The binder covers a face of the target formed by several β-strands and a neighbouring helix, where aromatic side chains lie among acidic and basic ones. The target is a WYL domain-containing protein, possibly a single domain of it, from unclassified Acidobacteriota. The binder is a nanobody, numbered sequentially rather than by an antibody scheme. All structures and binding outcomes here are computed, and none has been tested experimentally.

Target sequence: MPYEVTFTKRVEIMDRGHYINECCVGGDAVVEHLLPAVERRYVAVRANQEDWGWFIWCRQQGVKLAIDIHADDPEQGRFRIHLTSRLRRWGLIDSTRDTPELDELRDLVVAELTPWVDGPCHFARVDKSDQ

Starting nanobody: QVQLQESGGGLVQPGGSLRLSCTASESPRGIAAMGWYRQISGKERELVARIRFIGSKTDYSDSVKGRFTITRDNTKNTVYLQMNSLKRGDTAVYYCNAELYGYDEEEIIWGQGTQVTVSS

Modelled complex:
């Protein structure tokens, strides 16, 4: 099952031409904050902007991990992160599954966010699962 | 489709300087990084300089460190390569590229190449 982390952090927003959509605004600052810790722990780390937000994805022991970042209200600094894990075997499309690697990623992300954000981090398991 | 427009090459004497530029067209997917690779005649294409847009992290080949500098215009999809203290061994075709990492796919776009010639 994926995790969801929500928090408030006011960040510097670049010119709007930098962002594809409103849900992307400010997410680059969140990526910049998390990326060093992810790079120290995981391999094949990649990060970029999509039309729905920002991602960091990486790999650990055959598991693809993703940190999907959405700006719910960039002006107020409200962000939402979804954490997922996927298995990739023989070119088959993986599914979102509970893995020890996902739990480790959750702990890393919460640990990196907690001293940085403008208040508490709220985390939850998402009720729907692609198990 | 993203396209790259390159400029700035040419002929220069040893010890001279050139500045390359590369502009990527607008993309519905964000550009993750841009850089230059070069192909010296008879050799494989090799990294010269690369900048990852998030965090402005730069990478250089050992052969150009301290002489070449890659920078980005934060308001555009444009990068510059300042090449100082040029040597005859820097003579090559310089190719700009752009990396467009998608969630489930990778795309790398290459420029047409810009000749740089260092000669007396």
């Amino acid at each position: 099952m994926p995790y969801e982390v929500t928090f408030t952090k006011r960040v510097e927003i670049m010119d709007r031409g930098h962002y594809i959509n409103e849900c992307c605004v400010g997410g680059d600052a969140v990526v910049e904050h998390l990326l060093p810790a992810v790079e120290r722990r995981y391999v094949a780390v990649r990060a970029n902007q999509e039309d729905w937000g920002w991602f960091i994805w990486c790999r650990q022991q055959g598991v693809k991990l993703a940190i999907d970042i959405h700006a719910d209200d960039p002006e107020q600094g409200r962000f939402r992160i979804h954490l997922t894990s996927r298995l990739r075997r023989w070119g088959l499309i993986d599914s979102t599954r509970d893995t020890p690697e996902l739990d480790e990623l959750r702990d890393l992300v919460v640990a990196e966010l907690t001293p940085w954000v403008d208040g508490p981090c709220h985390f939850a398991r998402v009720d729907k699962s692609d198990q | 489709q993203v396209q790259l427009q390159e400029s700035g090459g040419g002929l220069v004497q040893p010890g001279g300087s050139l500045r390359l530029s590369c502009t990527a067209s607008e993309s519905p997917r964000g550009i993750a990084a841009m850089g230059w690779y070069r192909q010296i005649s008879g050799k494989e294409r090799e990294l010269v300089a690369r900048i990852r847009f998030i965090g402005s992290k730069t990478d250089y080949s050992d052969s150009v460190k301290g002489r070449f500098t890659i920078t980005r215009d934060n308001t555009k999809n444009t990068v510059y390569l300042q090449m100082n203290s040029l040597k005859r061994g820097d003579t090559a075709v310089y190719y700009c590229n752009a990396e467009l990492y998608g969630y489930d796919e990778e795309e790398i776009i290459w420029g047409q190449g810009t000749q740089v010639t260092v000669s007396s």

Mutations are always in the nanobody. Each candidate is built on and compared with the working design, the best one so far.

The first candidate combines Pro28Tyr and Tyr103Phe. Pro28 in CDR1 grazes the target's Ile20, while Tyr103 in CDR3 lies against target Trp52, Phe55, Ala66 and Asp68, hydrogen-bonds to Asp68 and makes backbone hydrogen bonds with Glu50 and Lys64. Predicted binding is about the same, and neither mutation is kept. Tyr28 remains peripheral, and Phe103 trades the tyrosine's contacts for packing on target Trp57 and Arg86, which may compensate.

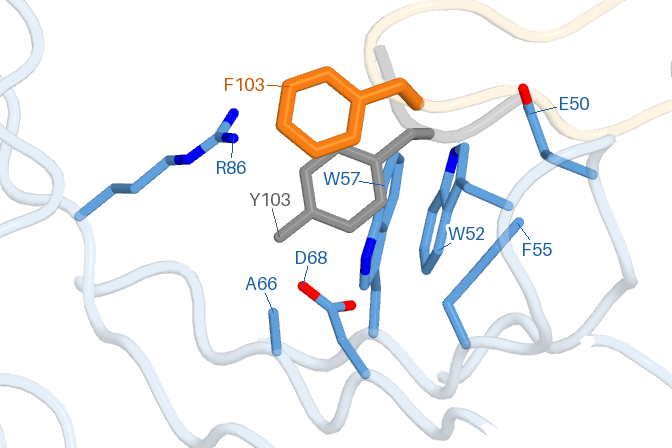
Tyr103Phe near target Trp52, Phe55, Trp57, Asp68 and Arg86, with the old side chain gray, the new one orange and target residues blue. Throughout, dashed lines are the polar contacts of just the one model drawn; some don't hold up in repeat predictions, and the text doesn't count them.

Gly102Thr adds a side chain where CDR3 skims the target's Glu50, Phe55 and Trp57. The prediction hardly moves, so glycine stays. Thr102 touches the same residues just as lightly, and the binder's Asp104 loses its salt bridge to target Arg86.

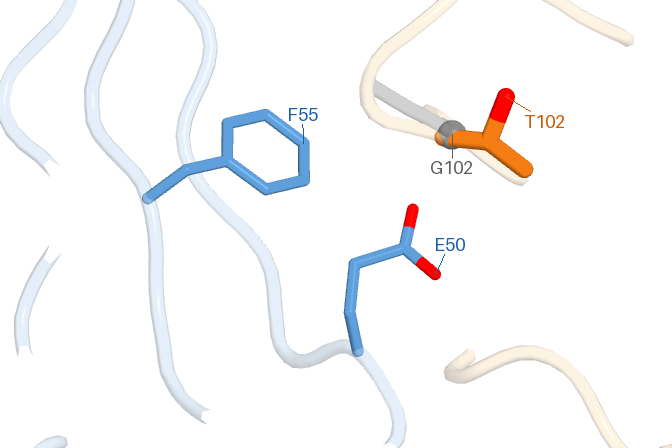
Gly102Thr beside target Glu50 and Phe55.

Gly55His alters a CDR2 residue in faint contact with Glu32 on the target helix. It is predicted to impair binding severely, leaving no reliable pose. The loop may need glycine's small size or backbone freedom.

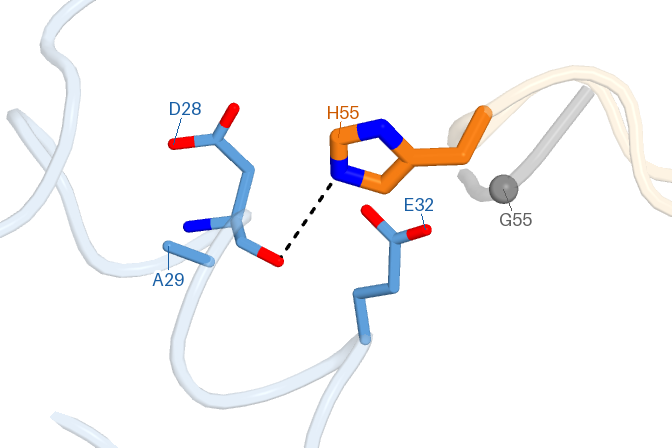
Gly55His with target Asp28, Ala29 and Glu32.

Arg29Phe, Gly30Glu and Ser56Trp come together. In CDR1, Arg29 forms a salt bridge with target Glu50 and Gly30 a backbone hydrogen bond with Asn48, while Ser56 in CDR2 has no lasting contact. This candidate is predicted to bind more tightly and becomes the working design. Phe29 rests on the target's His18–Tyr19–Ile20 stretch and gains a backbone bond to Asn48. Glu30 keeps the existing bond, Trp56 finds no stable partner, and the binder's Ile54 reaches target Ala47. Burying an aromatic ring plausibly outweighs the lost salt bridge, although no mutation is isolated here.

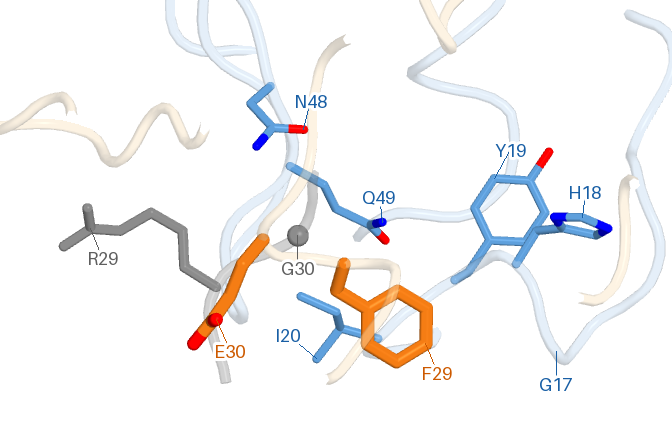
Arg29Phe and Gly30Glu with target His18, Tyr19, Ile20 and Asn48.

Gly55Ser and Gly102His replace the glycines that brush target Glu32 and the Glu50, Phe55 and Trp57 group, respectively. The modelled interaction gets much weaker, and the pair is dropped. With no dependable pose the cause is uncertain, though the result fits a need for glycine at 55.

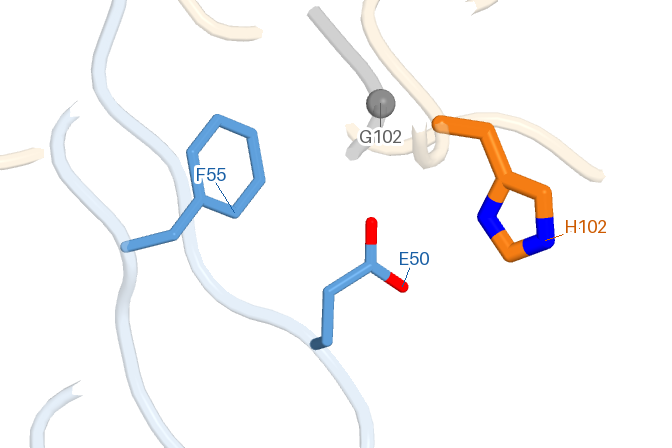
Gly102His beside target Glu50 and Phe55.

Ile54Leu changes a CDR2 side chain nestled against the target's Val31, Glu32, Ala47 and Trp54. The candidate comes out far behind in the prediction and cannot be placed with confidence. Since the two residues are equally large and nonpolar, isoleucine's β-branched shape probably matters.

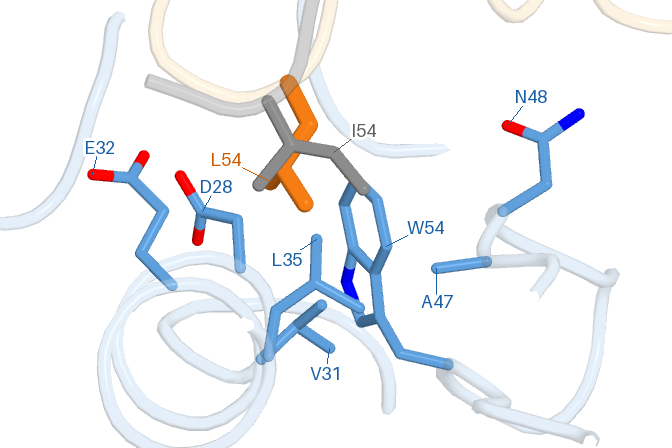
Ile54Leu among target Val31, Glu32, Ala47 and Trp54.

Phe29Leu replaces the ring lying on target His18, Tyr19 and Ile20. Binding is predicted to diminish sharply, with no convincing pose. A smaller aliphatic group presumably cannot cover the patch as a flat ring does.

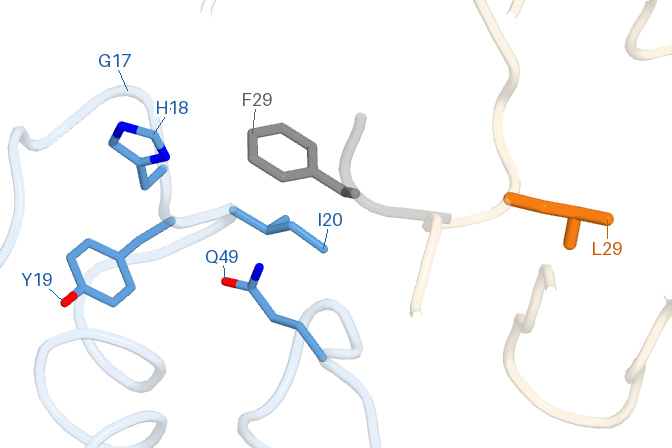
Phe29Leu near target His18, Tyr19 and Ile20.

Gly102Thr returns on the current working design, where the glycine still only skims target Glu50, Phe55 and Trp57. It is predicted to boost binding greatly and is carried forward. Thr102 makes a backbone hydrogen bond with target Trp57. Nearby, the binder's Tyr101 gains packing on Phe55, its Glu106 packs on Arg46, and its Asp104 forms a backbone bond with Arg59. Threonine may steady CDR3 against the strands. Because it was neutral before, the benefit appears to depend on the mutations adopted at 29, 30 and 56.

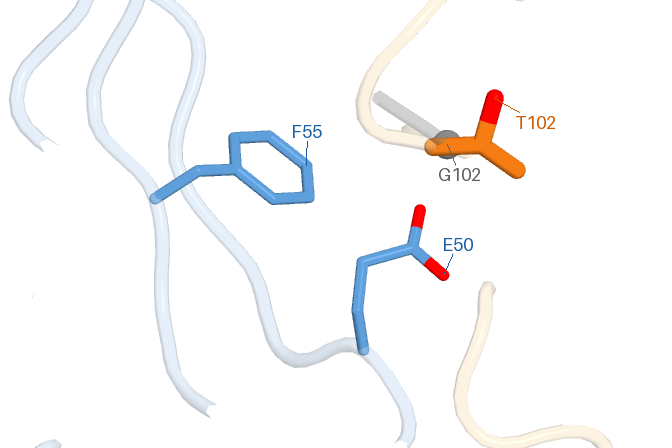
Gly102Thr with target Glu50 and Phe55.

Glu106Asp shortens a CDR3 residue that lies against target Arg46 and Trp57 and pairs with the arginine's charge. The modelled interaction is about as strong as before, and the mutation is set aside. Aspartate preserves these contacts, suggesting that either acid serves, although the binder's Asp104 loses its salt bridge to target Lys64.

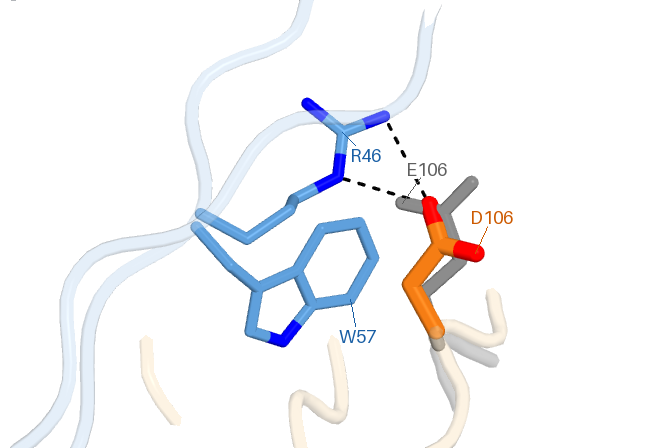
Glu106Asp beside target Arg46 and Trp57.

Phe29Leu is next paired with Gly55Ala, altering the ring on target His18, Tyr19 and Ile20 and the glycine near Glu32. The candidate is predicted to bind far more weakly. Leu29 retains only Ile20, while Ala55 presses on Glu32. The binder's Tyr101 gains a hydrogen bond to target Arg46 but leaves Phe55, and its Asp104 loses the bond to Arg59. The reduced coverage at 29 could suffice to explain this, so alanine's share is unknown.

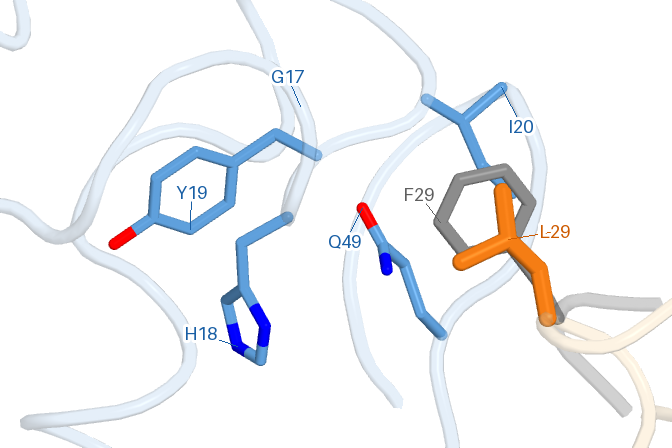
Phe29Leu with target His18, Tyr19 and Ile20.

Another candidate carries Arg52Glu, Thr102Ser and Asp104Phe. Arg52 in CDR2 leans on target Leu35 and forms a salt bridge with Glu39. Thr102 bonds to target Trp57, and Asp104 engages Arg59 and Lys64. The set is predicted to impair binding badly, and no trustworthy pose emerges. Placing an acid opposite Glu39 is a likely cost, but the effects cannot be separated.

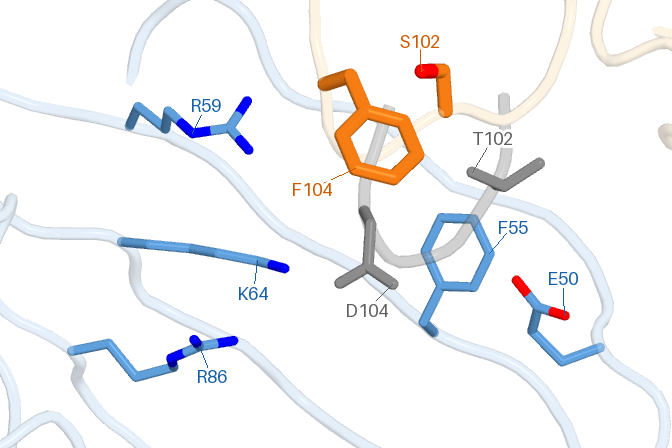
Asp104Phe and Thr102Ser near target Phe55, Arg59, Lys64 and Arg86.

Phe29Leu, Tyr101Phe and Asp104Y's counterpart in CDR3 chemistry, written Asp104Tyr, are then combined. Phe29 covers the target's His18 to Ile20, Tyr101 packs on Arg46 and Phe55 with a backbone bond to Asn48, and Asp104 holds Arg59 and Lys64. In the prediction this candidate falls far behind, without a settled pose. Leucine at 29 was already damaging alone, so little can be concluded about the other two.

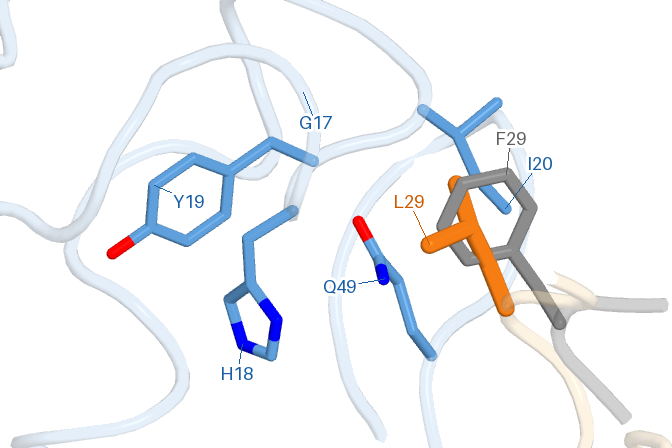
Phe29Leu beside target His18, Tyr19 and Ile20.

Tyr103Met removes a ring that packs on target Glu50, Trp52, Phe55, Ala66 and Asp68, from a residue that hydrogen-bonds to Asp68 and makes backbone bonds with Glu50, Trp57 and Lys64. The modelled interaction becomes much weaker and its geometry uncertain. Given the earlier tolerance of phenylalanine alongside Pro28Tyr, the ring may matter more than the hydroxyl.

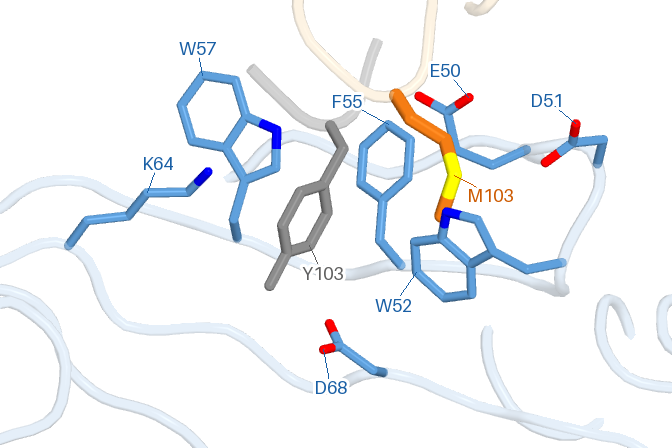
Tyr103Met among target Glu50, Trp52, Phe55, Trp57, Lys64 and Asp68.

Tyr101Trp enlarges the ring on target Arg46 and Phe55, while Asp104Asn neutralizes the residue that engages Arg59 and Lys64. Together they are predicted to diminish binding greatly. Trp101 keeps Arg46 and its backbone bond to Asn48 but loses Phe55, and Asn104 merely grazes Trp57. The binder's Thr102 also loses its bond to target Trp57, its Tyr103 leaves Ala66, and its Ile54 exchanges Ala47 for Asp28. These scattered changes suggest that the binder sits differently, perhaps displaced by the bulkier ring.

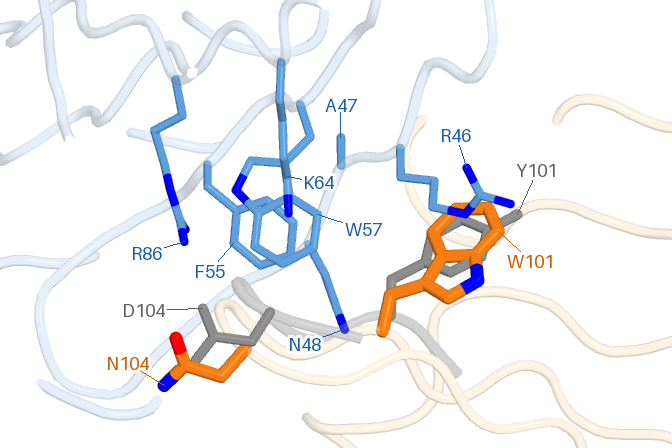
Tyr101Trp and Asp104Asn with target Arg46, Asn48, Phe55, Trp57 and Lys64.

Arg52His, Ile54Phe and Tyr103Ile alter the salt bridge to target Glu39, the packing around Val31 and Trp54, and the ring beside Trp52 and Phe55. This combination is predicted to bind much more weakly and yields no credible pose. Positions 54 and 103 have each proved sensitive alone, so either could be responsible.

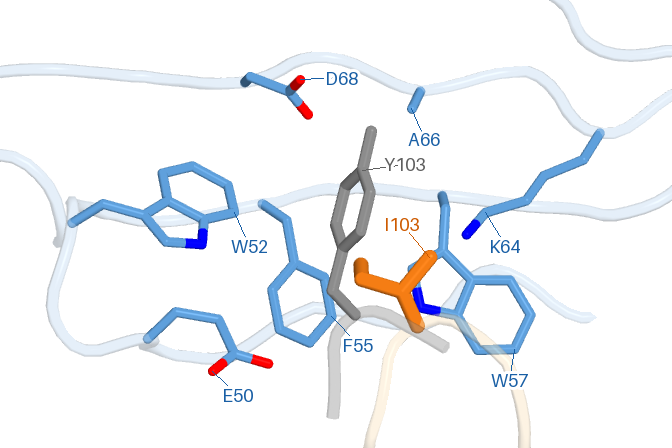
Tyr103Ile among target Trp52, Phe55, Ala66 and Asp68.

Glu105Ser accompanies Glu106Asp in CDR3. Glu105 lightly touches target Trp57, and Glu106 lies on Trp57 and Arg46, forming a salt bridge with the latter. The pair is predicted to improve binding and enters the working design. Both new residues keep their predecessors' contacts, which therefore do not explain the gain. Since Glu106Asp alone was neutral, removing the charge or bulk at 105 probably contributes, possibly only in combination.

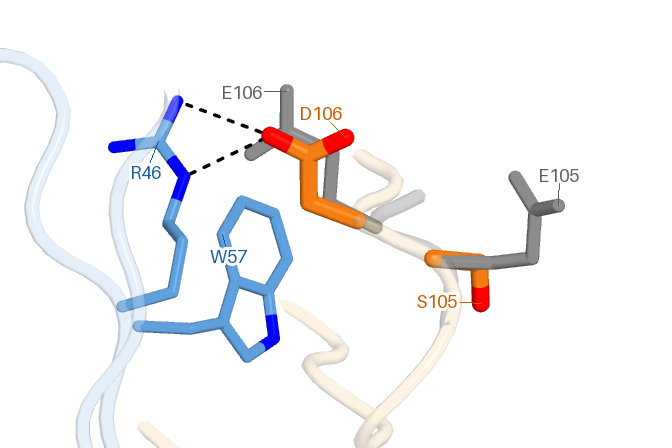
Glu106Asp and Glu105Ser near target Arg46 and Trp57.

Asp104Phe replaces a residue whose contact is now a salt bridge with target Lys64. Predicted binding is essentially unchanged, and aspartate is retained. Phe104 only brushes target Lys64 and Arg86, so the salt bridge appears dispensable in this setting.

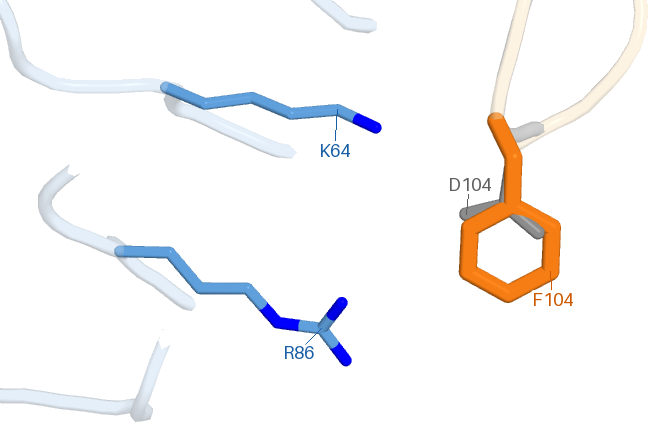
Asp104Phe beside target Lys64 and Arg86.

The best design carries Arg29Phe, Gly30Glu, Ser56Trp, Gly102Thr, Glu105Ser and Glu106Asp. It is predicted to bind far more tightly than the starting nanobody, with a confidently modelled interface.

Final nanobody: QVQLQESGGGLVQPGGSLRLSCTASESPFEIAAMGWYRQISGKERELVARIRFIGWKTDYSDSVKGRFTITRDNTKNTVYLQMNSLKRGDTAVYYCNAELYTYDSDEIIWGQGTQVTVSS

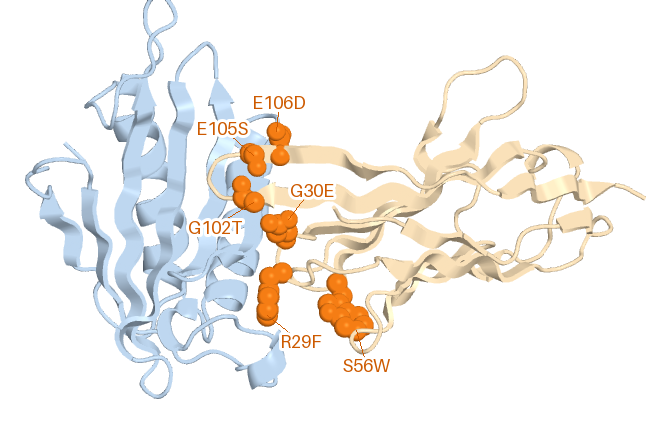
The final complex, with the target pale blue, the binder pale orange and the side chains that differ from the start as orange spheres.

Against this target, the predictions favor a binder whose three loops each supply a well-fitted nonpolar contact. Phenylalanine at 29 covers the target's His18 to Ile20, isoleucine at 54 fits against Val31, Ala47 and Trp54, and tyrosine at 103 lies beside Trp52, Phe55 and Asp68. Tyrosine at 101 and, in the later background, threonine at 102 support packing and backbone bonds along the strands, where target Asn48 and Trp57 are key partners.

The favored design also places arginine at 52 opposite target Glu39 and an acid at 106 opposite Arg46, although neither charge is removed in isolation. Serine at 105 is preferred alongside Asp106, and position 104 accepts aspartate or phenylalanine. The clearest things to avoid are leucine at 29 or 54, methionine at 103 and histidine at 55, where every candidate lacking glycine fares much worse in the prediction.